Scientist: One aspartate on a loop of the target is ringed by antibody side chains. The target is a family I36 peptidase inhibitor from Pilimelia terevasa, possibly a single domain of it: MSVRRPLSTLVAVTTAATGLAFAIAAPATANAPSSHSPATAKAAGSIHVYPLTGFNGPGAWLQGNVNQCTYVGDDWNDKVRSARLEREGQVELWENYNCTGYSITVDRTGYNSIGTWVSAFRPR

The starting antibody Fv, numbered sequentially along each chain, is: VH: QVQLVQSGPEVKKPGTSMKISCKASGFTFTDYYIQWVRQARGQRLEWIGWINADSGNTNYAQKFQERVTITRDMSTSTAYMELSSLRSEDTAVYYCAANQKNTPGFLYWGQGTLVTVSS VL: DIQMTQSPSSLSASVGDRVTITCRASQSISSLLNWYQQKPGRAPKLLIYAVSSLQSGVPSRFSGSGSGTDFTLTISSLQPEDFATYYCQQVKGNPRTFGQGTKLEIK

Predicted structure:
Amino acid sequence: MSVRRPLSTLVAVTTAATGLAFAIAAPATANAPSSHSPATAKAAGSIHVYPLTGFNGPGAWLQGNVNQCTYVGDDWNDKVRSARLEREGQVELWENYNCTGYSITVDRTGYNSIGTWVSAFRPR
Amino acid sequence: QVQLVQSGPEVKKPGTSMKISCKASGFTFTDYYIQWVRQARGQRLEWIGWINADSGNTNYAQKFQERVTITRDMSTSTAYMELSSLRSEDTAVYYCAANQKNTPGFLYWGQGTLVTVSS
Amino acid sequence: DIQMTQSPSSLSASVGDRVTITCRASQSISSLLNWYQQKPGRAPKLLIYAVSSLQSGVPSRFSGSGSGTDFTLTISSLQPEDFATYYCQQVKGNPRTFGQGTKLEIK
């Protein structure tokens, strides 16, 4: 476990009230287009999960391999209440450990409200 | 080779506390959860709680929530479980176990620590 | 709490027999079901995790199946070393709960 997550730049996340969330394509302080390090917090196969709806609470990055079904771990089983990508791509969230049953597919728009059923994910 | 080595047996009086250590070797400690499970004589296994060895986050069974504290020391790859306000029904063998973050099975188990609570 | 009920509670069998042990959860557990073997005075040993995934080093005569609330451990041809107590465990909910065990004895 030598992958060091850079400290997240979660500043792009606004506290969105349900239904008022909007993508901010703002040229924030990182207006310099290439000064951000999106790979450091958002490696391929990762998804940003949150324990509260609306992308709130102490989130975490779950890391998997593309096209591989992966358990979310004991911390996150049945605890994901919102999720999104901070990069282009898609990650499926699944009800069952083996990526069967009910699912949703998460991208940069994300889901700001998810029931307490997620046990596995599969990056695409 | 992977091992979980627990501290030795304890005899305690009711109302006191006990603390068991679980030293891990042979694997990257921070890739695992450490689980705590007990078994009274002739009874089924009973889960107590876990700690995420990387973050230090814990999760406890409600039954133990007010009496248990699970901790870890990353520098020594050791987890600890402390149970306070001991009663005779806490007499059991206490196990630590480990599972990787991406698999739910408790693969590695300590040898067990007998804790006897009697007056 | 999610209750785990095993059947039978005990079973006598001979070397070479095919044995099945069942485990029923009081609610769906998202395929988060493990099987363990325990011999007297020893820690449990993981046999199968997530319903049907055979742990490395466990003989192929052990298999698991099931979904939803109903799960089965099968030993296709008993060996002398298989006489032990077997536990199922769910790890979906808090607390993680174990079945009451099935003691498998030599006939």

What holds that aspartate?

Colleague: It is Asp74, met by VH Tyr33, Gln35, Trp50 and Asn99, and by VL Arg96. Nearby, the target's Tyr71 and Tyr97 offer aromatic surfaces. All structures and binding effects here come from computation, not experiment. Each trial is compared with the baseline, the best design so far, which changes only when a variant beats it.

Scientist: What does VL leucine 32 to phenylalanine do? This CDR-L1 leucine rests against the target's Tyr71 and Tyr97.

Colleague: Predicted affinity falls, and no reliable binding arrangement emerges. The rigid ring may be too bulky beside those tyrosines.

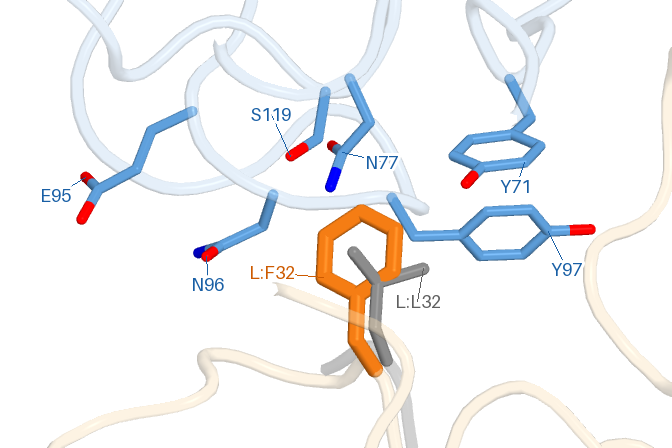
VL leucine 32 to phenylalanine, with the old side chain gray, the new one orange and target residues, including Tyr71 and Tyr97, blue. Here and below, any dashes link polar atoms that lie close in one sampled model; the text goes by what most predictions agree on, which may be fewer bonds.

Scientist: Take VH aspartate 31 to methionine with VL serine 30 to asparagine. The aspartate has no stable contact, and the serine forms a backbone-to-backbone hydrogen bond with the target's Tyr97.

Colleague: Computed binding goes up, and both join the baseline. VL Asn30 keeps that bond, lies against Glu95, and hydrogen-bonds to Ser119 and the backbones of Glu95 and Trp117. VH Met31 makes no lasting contact. The amide's reach may help, though the mutations aren't separated.

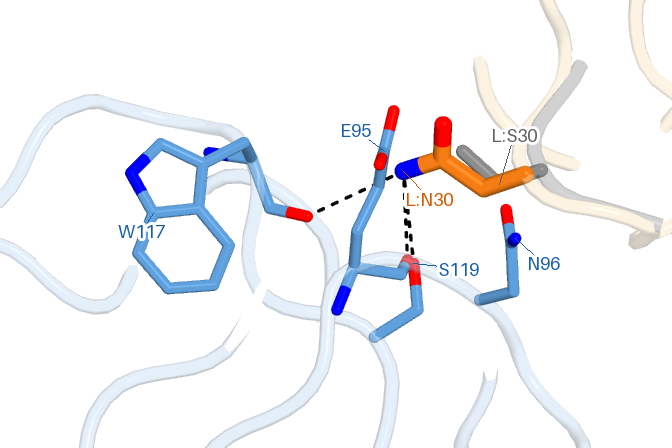
VL serine 30 to asparagine near target Glu95, Trp117 and Ser119.

Scientist: And VL leucine 32 to valine, against the target's Tyr71 and Tyr97?

Colleague: Predicted affinity decreases sharply, with no dependable placement. Since a larger residue also loses, leucine's particular length and shape probably suit this spot.

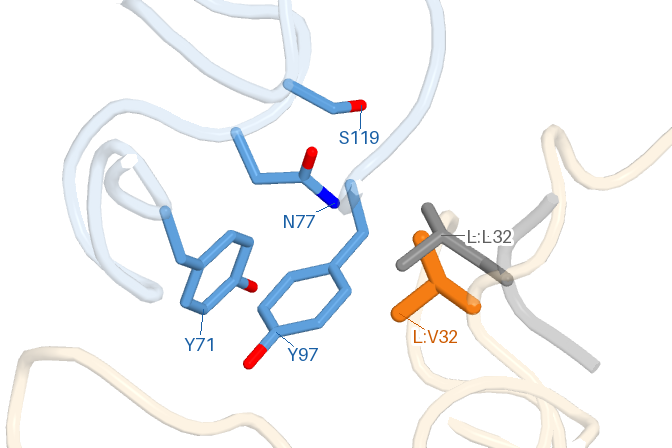
VL leucine 32 to valine beside target Tyr71 and Tyr97.

Scientist: What about VH tryptophan 50 to arginine plus VL asparagine 30 to isoleucine? The tryptophan covers the target's Asp74 and Asp75, and the asparagine has those new hydrogen bonds.

Colleague: The pair is strongly disfavored by the calculation, and the complex becomes uncertain. Arginine complements the aspartates' charge but lacks the broad ring, while isoleucine's side chain cannot hydrogen-bond. Either could be responsible.

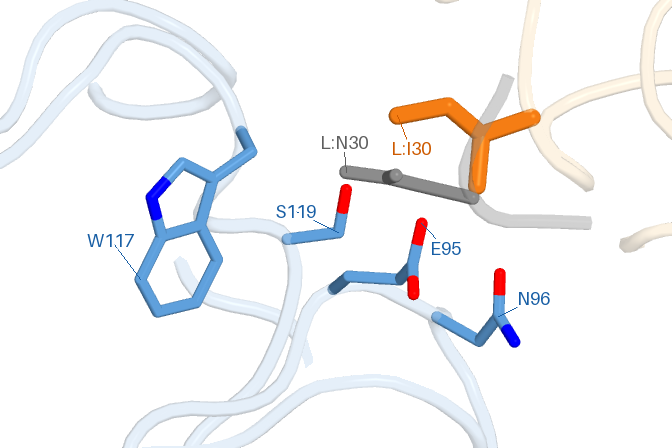
VL asparagine 30 to isoleucine near target Glu95, Trp117 and Ser119.

Scientist: In CDR-L3, consider VL valine 91 to leucine and lysine 92 to tyrosine. The valine grazes the target's Tyr71 and Asn77. The lysine bonds to Asn77 through its backbone and forms a salt bridge with Asp78.

Colleague: Computed binding goes down. The antibody shifts, bringing VH Tyr33 against Gly73. VL Leu91 stays marginal, while Tyr92 keeps the Asn77 bond and both contacts and hydrogen-bonds to Asp78. Losing the charge pairing may be the cost, but the leucine could contribute.

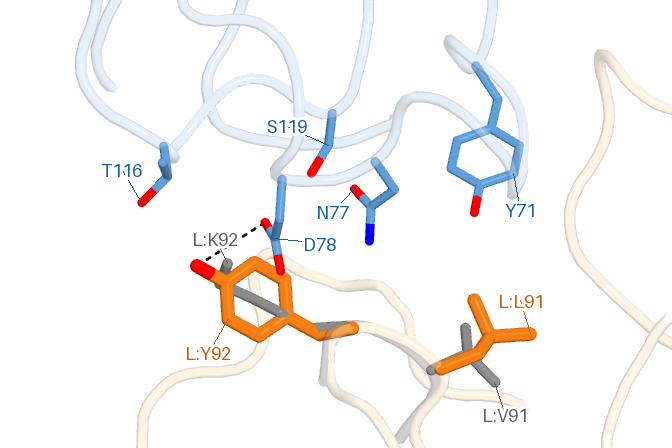
VL valine 91 to leucine and lysine 92 to tyrosine near target Tyr71, Asn77 and Asp78.

Scientist: Suppose we combine VH tyrosine 33 to aspartate with VL asparagine 30 to serine. The tyrosine lies on the target's Asp74 and Asp75, bonding to their backbones and Asp75's side chain. The asparagine reaches Glu95, Tyr97, Trp117 and Ser119.

Colleague: That is expected to reduce affinity greatly, and the model cannot settle on a placement. Serine merely restores the starting residue, so I suspect the negative charge beside the target's aspartates.

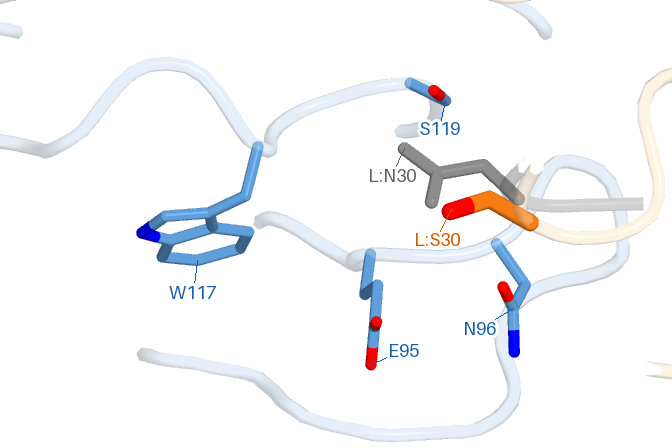
VL asparagine 30 to serine near target Glu95, Trp117 and Ser119.

Scientist: How about VH glutamine 35 to lysine with VL tyrosine 49 to leucine? The glutamine hydrogen-bonds to the target's Asp74, and the framework tyrosine skims Tyr97.

Colleague: Predicted affinity falls. The lysine forms a salt bridge with Asp74 and the leucine settles against Tyr97, but the antibody moves. VH Asn99 loses its bond to Asp74, and VL Asn30 its bonds to the Tyr97 and Trp117 backbones. Those losses may outweigh the gains.

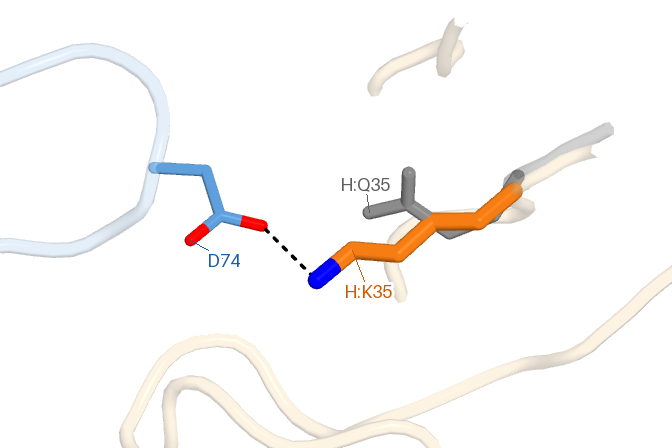
VH glutamine 35 to lysine beside target Asp74.

Scientist: And VH lysine 101 to isoleucine with VL serine 31 to histidine? The lysine only brushes the target's Tyr71, Gly73 and Asp74, as the serine does Asn96, Tyr97 and Asn98.

Colleague: Predicted affinity rises, and both carry forward. VH Ile101 remains peripheral, while VL His31 lies against Asn98 and hydrogen-bonds to it. The complex adjusts, so VH Asn57 bonds to Asp75 and VH Asn102 to Tyr71's backbone. VH Asn99 loses its Asp74 bond, and VL Asn30 its Glu95 packing and Trp117 bond. Histidine's longer polar reach plausibly helps, but neither mutation is tested alone.

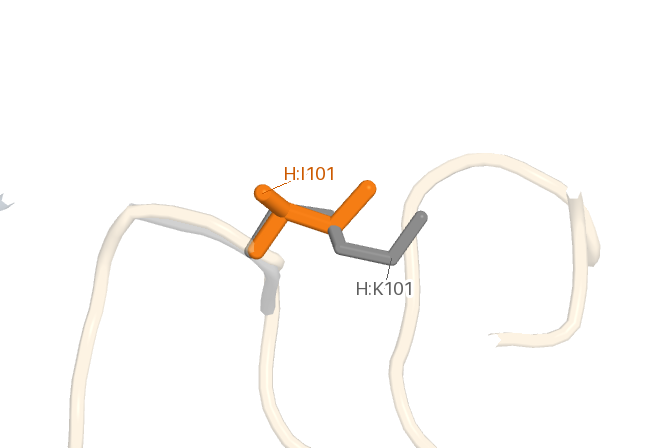
VH lysine 101 to isoleucine, with no target residue close enough to draw.

Scientist: What comes of VH tyrosine 33 to threonine with VH asparagine 99 to glycine? The tyrosine holds the target's Asp74 and Asp75, and the asparagine now hardly reaches Asp74.

Colleague: Computed binding goes down steeply, leaving no trustworthy complex. Shrinking both probably strips support from around Asp74, and glycine may also loosen CDR-H3.

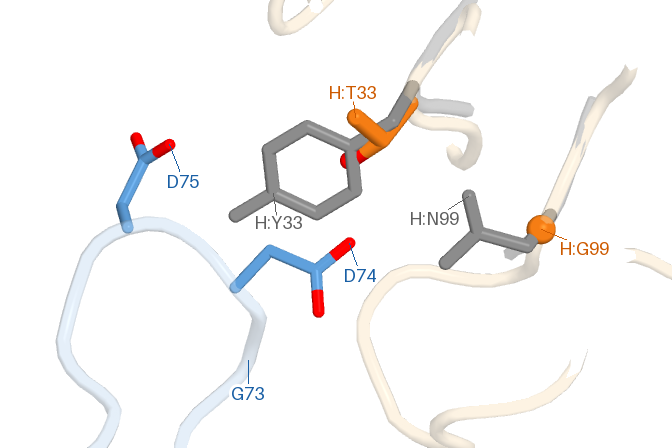
VH tyrosine 33 to threonine and asparagine 99 to glycine near target Gly73, Asp74 and Asp75.

Scientist: And VH tyrosine 33 to aspartate alone, facing those same aspartates?

Colleague: The calculation heavily disfavors it and finds no convincing arrangement. This mutation suffices by itself, presumably because it removes the ring and sets like charges together.

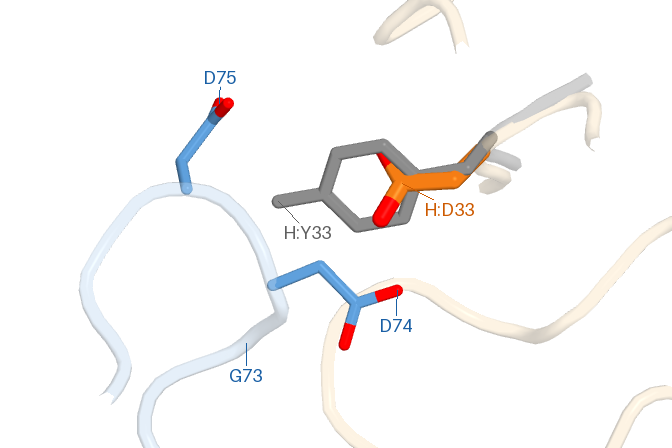
VH tyrosine 33 to aspartate near target Asp74 and Asp75.

Scientist: Take VH asparagine 102 to phenylalanine with VL asparagine 30 to valine. The former lies on the target's Thr70 and bonds to Tyr71's backbone, and the latter has its backbone bond to Tyr97.

Colleague: Predicted affinity decreases greatly, and the placement is unreliable. Both swap a polar amide for hydrocarbon, so either site could suffer.

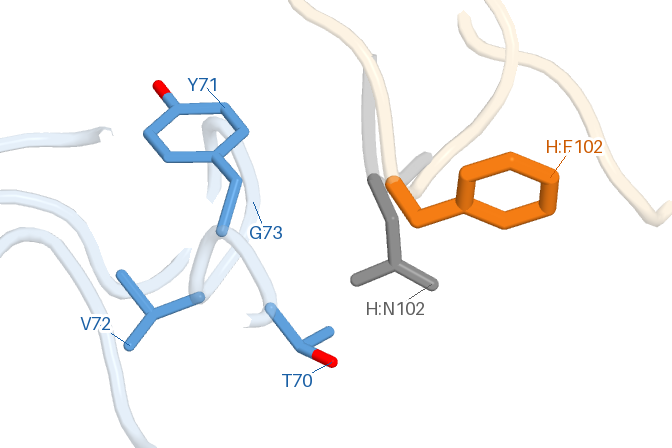
VH asparagine 102 to phenylalanine near target Thr70 and Tyr71.

Scientist: What of VL asparagine 30 to leucine alone, where the backbone bonds to the target's Tyr97?

Colleague: It is expected to reduce affinity markedly, with no well-defined complex. Leucine is close to asparagine in size, which suggests that polarity matters here.

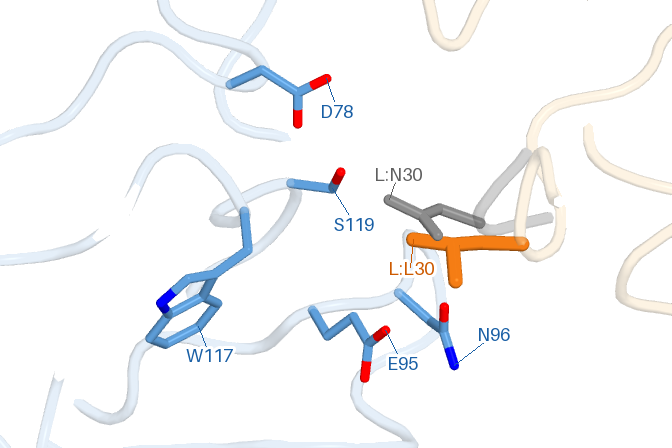
VL asparagine 30 to leucine near target Glu95, Trp117 and Ser119.

Scientist: In CDR-L2, what does VL alanine 50 to glycine do? The alanine sits against the target's Tyr97.

Colleague: Predicted affinity increases, and glycine enters the baseline. It scarcely contacts Tyr97, but the antibody shifts and VL His31 now also rests on Asn96. Removing the methyl group may let this target loop settle more comfortably.

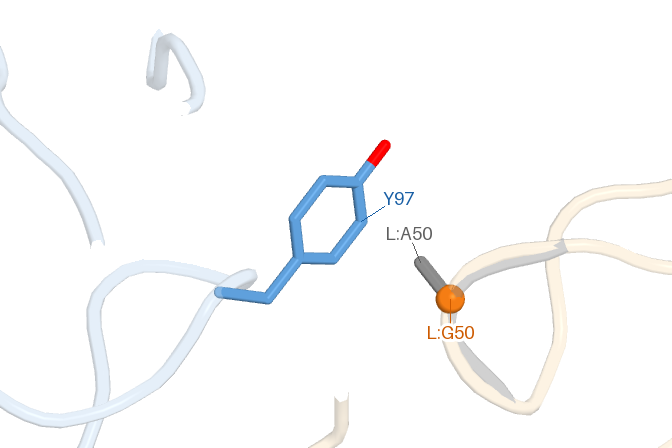
VL alanine 50 to glycine beside target Tyr97.

Scientist: And VH asparagine 57 to tyrosine? That CDR-H2 asparagine hydrogen-bonds to the target's Asp75.

Colleague: Computed binding is essentially unchanged, so asparagine stays. The antibody moves, and the tyrosine only grazes Asp75. That bond seems dispensable, perhaps because other VH residues also hold Asp75.

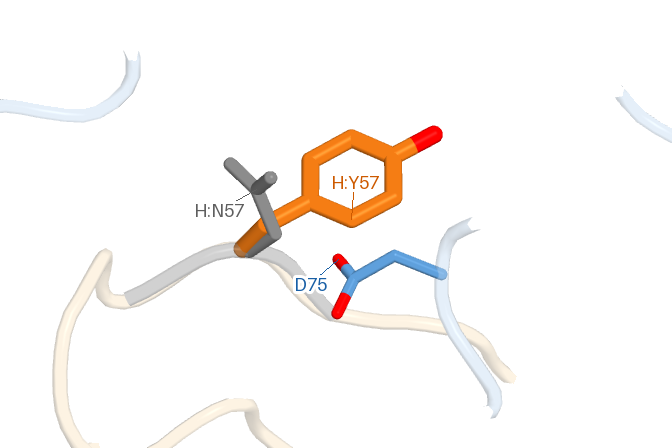
VH asparagine 57 to tyrosine beside target Asp75.

Scientist: How does VH tyrosine 33 to histidine fare, where the ring spans the target's Asp74 and Asp75?

Colleague: Predicted affinity falls. Histidine still lies on Asp74 and bonds to Asp75, but the bonds to their backbones vanish, and in the shifted complex VH Asn57 loses its Asp75 bond. A smaller ring probably replaces only part of what tyrosine and its hydroxyl provide.

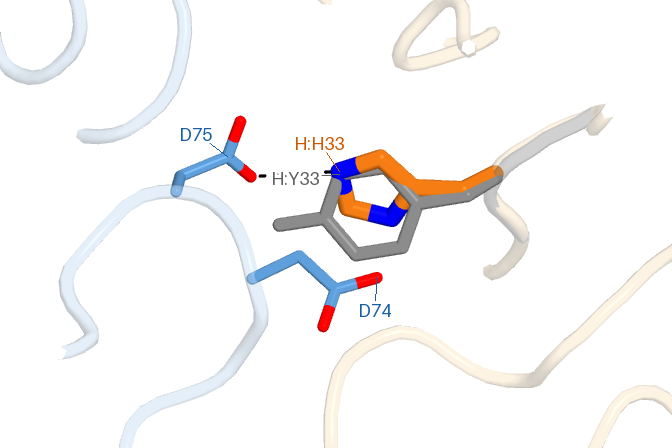
VH tyrosine 33 to histidine near target Asp74 and Asp75.

Scientist: And VL asparagine 30 to isoleucine by itself, at the backbone bond to the target's Tyr97?

Colleague: Computed binding goes down sharply, without a credible arrangement. Like leucine, it probably fits poorly in these polar surroundings.

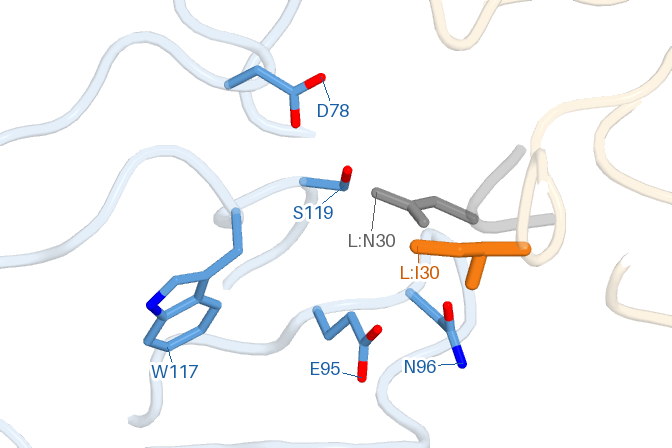
VL asparagine 30 to isoleucine near target Glu95, Asn96 and Ser119.

Scientist: What about VL asparagine 30 to threonine, at that same Tyr97 contact?

Colleague: It is strongly disfavored by the calculation. The antibody shifts, the backbone bond disappears, and threonine just brushes Glu95 and Asn96. VL His31 gives up Asn98 and bonds to Asn96, while VL Ser53 bonds to Tyr97. Polarity alone seems insufficient: unlike serine and asparagine, threonine branches next to the backbone, which may disturb the loop.

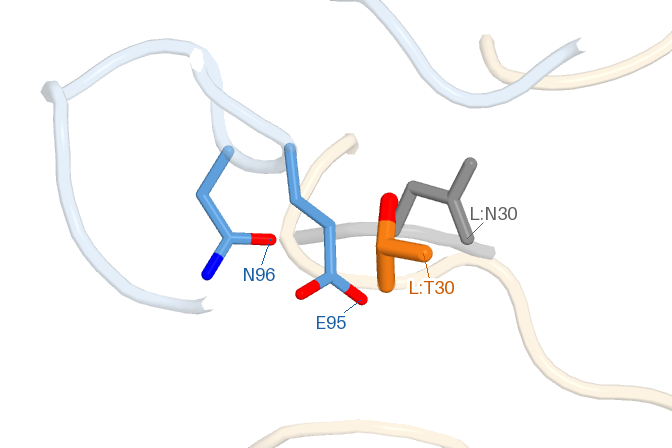
VL asparagine 30 to threonine near target Glu95 and Asn96.

Scientist: Which design is best overall?

Colleague: The one carrying VH Met31 and Ile101 with VL Asn30, His31 and Gly50. Its predicted affinity is far above the start's, and its interface is modelled with confidence: VH: QVQLVQSGPEVKKPGTSMKISCKASGFTFTMYYIQWVRQARGQRLEWIGWINADSGNTNYAQKFQERVTITRDMSTSTAYMELSSLRSEDTAVYYCAANQINTPGFLYWGQGTLVTVSS VL: DIQMTQSPSSLSASVGDRVTITCRASQSINHLLNWYQQKPGRAPKLLIYGVSSLQSGVPSRFSGSGSGTDFTLTISSLQPEDFATYYCQQVKGNPRTFGQGTKLEIK

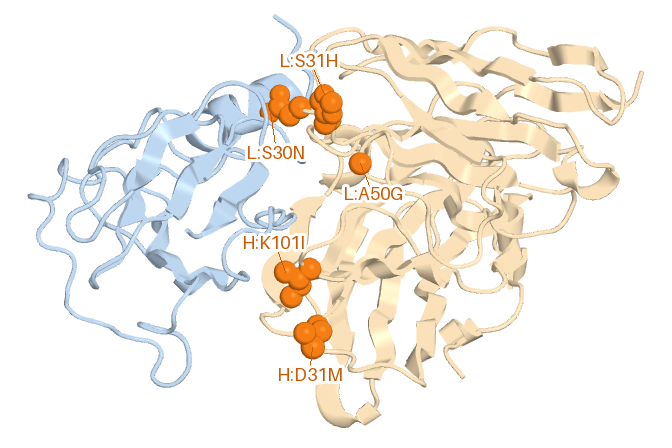
The final complex, with the target pale blue, the antibody pale orange and side chains that differ from the start as orange spheres.

Scientist: So what does this target want from a binder?

Colleague: At its acidic loop, the predictions favor tyrosine at VH 33, lying across Asp74 and Asp75 and bonding to their backbones. Around it, the best model has VH Trp50 for packing, VH Gln35, Asn52 and Asn99 for hydrogen bonds, and salt bridges from VL Arg96 to Asp74 and VL Lys92 to Asp78. VH 57 tolerates asparagine or tyrosine.

Against the target's Tyr71 and Tyr97, they favor leucine at VL 32, alongside VH Pro104, and glycine at VL 50. VH Asn102 bonds to Tyr71's backbone, and VL His31 engages Asn96 and Asn98. VL 30 appears to need a small polar side chain unbranched next to the backbone, such as asparagine, with the backbone bond to Tyr97 intact.

The predictions advise against acidic or smaller residues at VH 33, resizing VL Leu32, and hydrophobic residues or threonine at VL 30.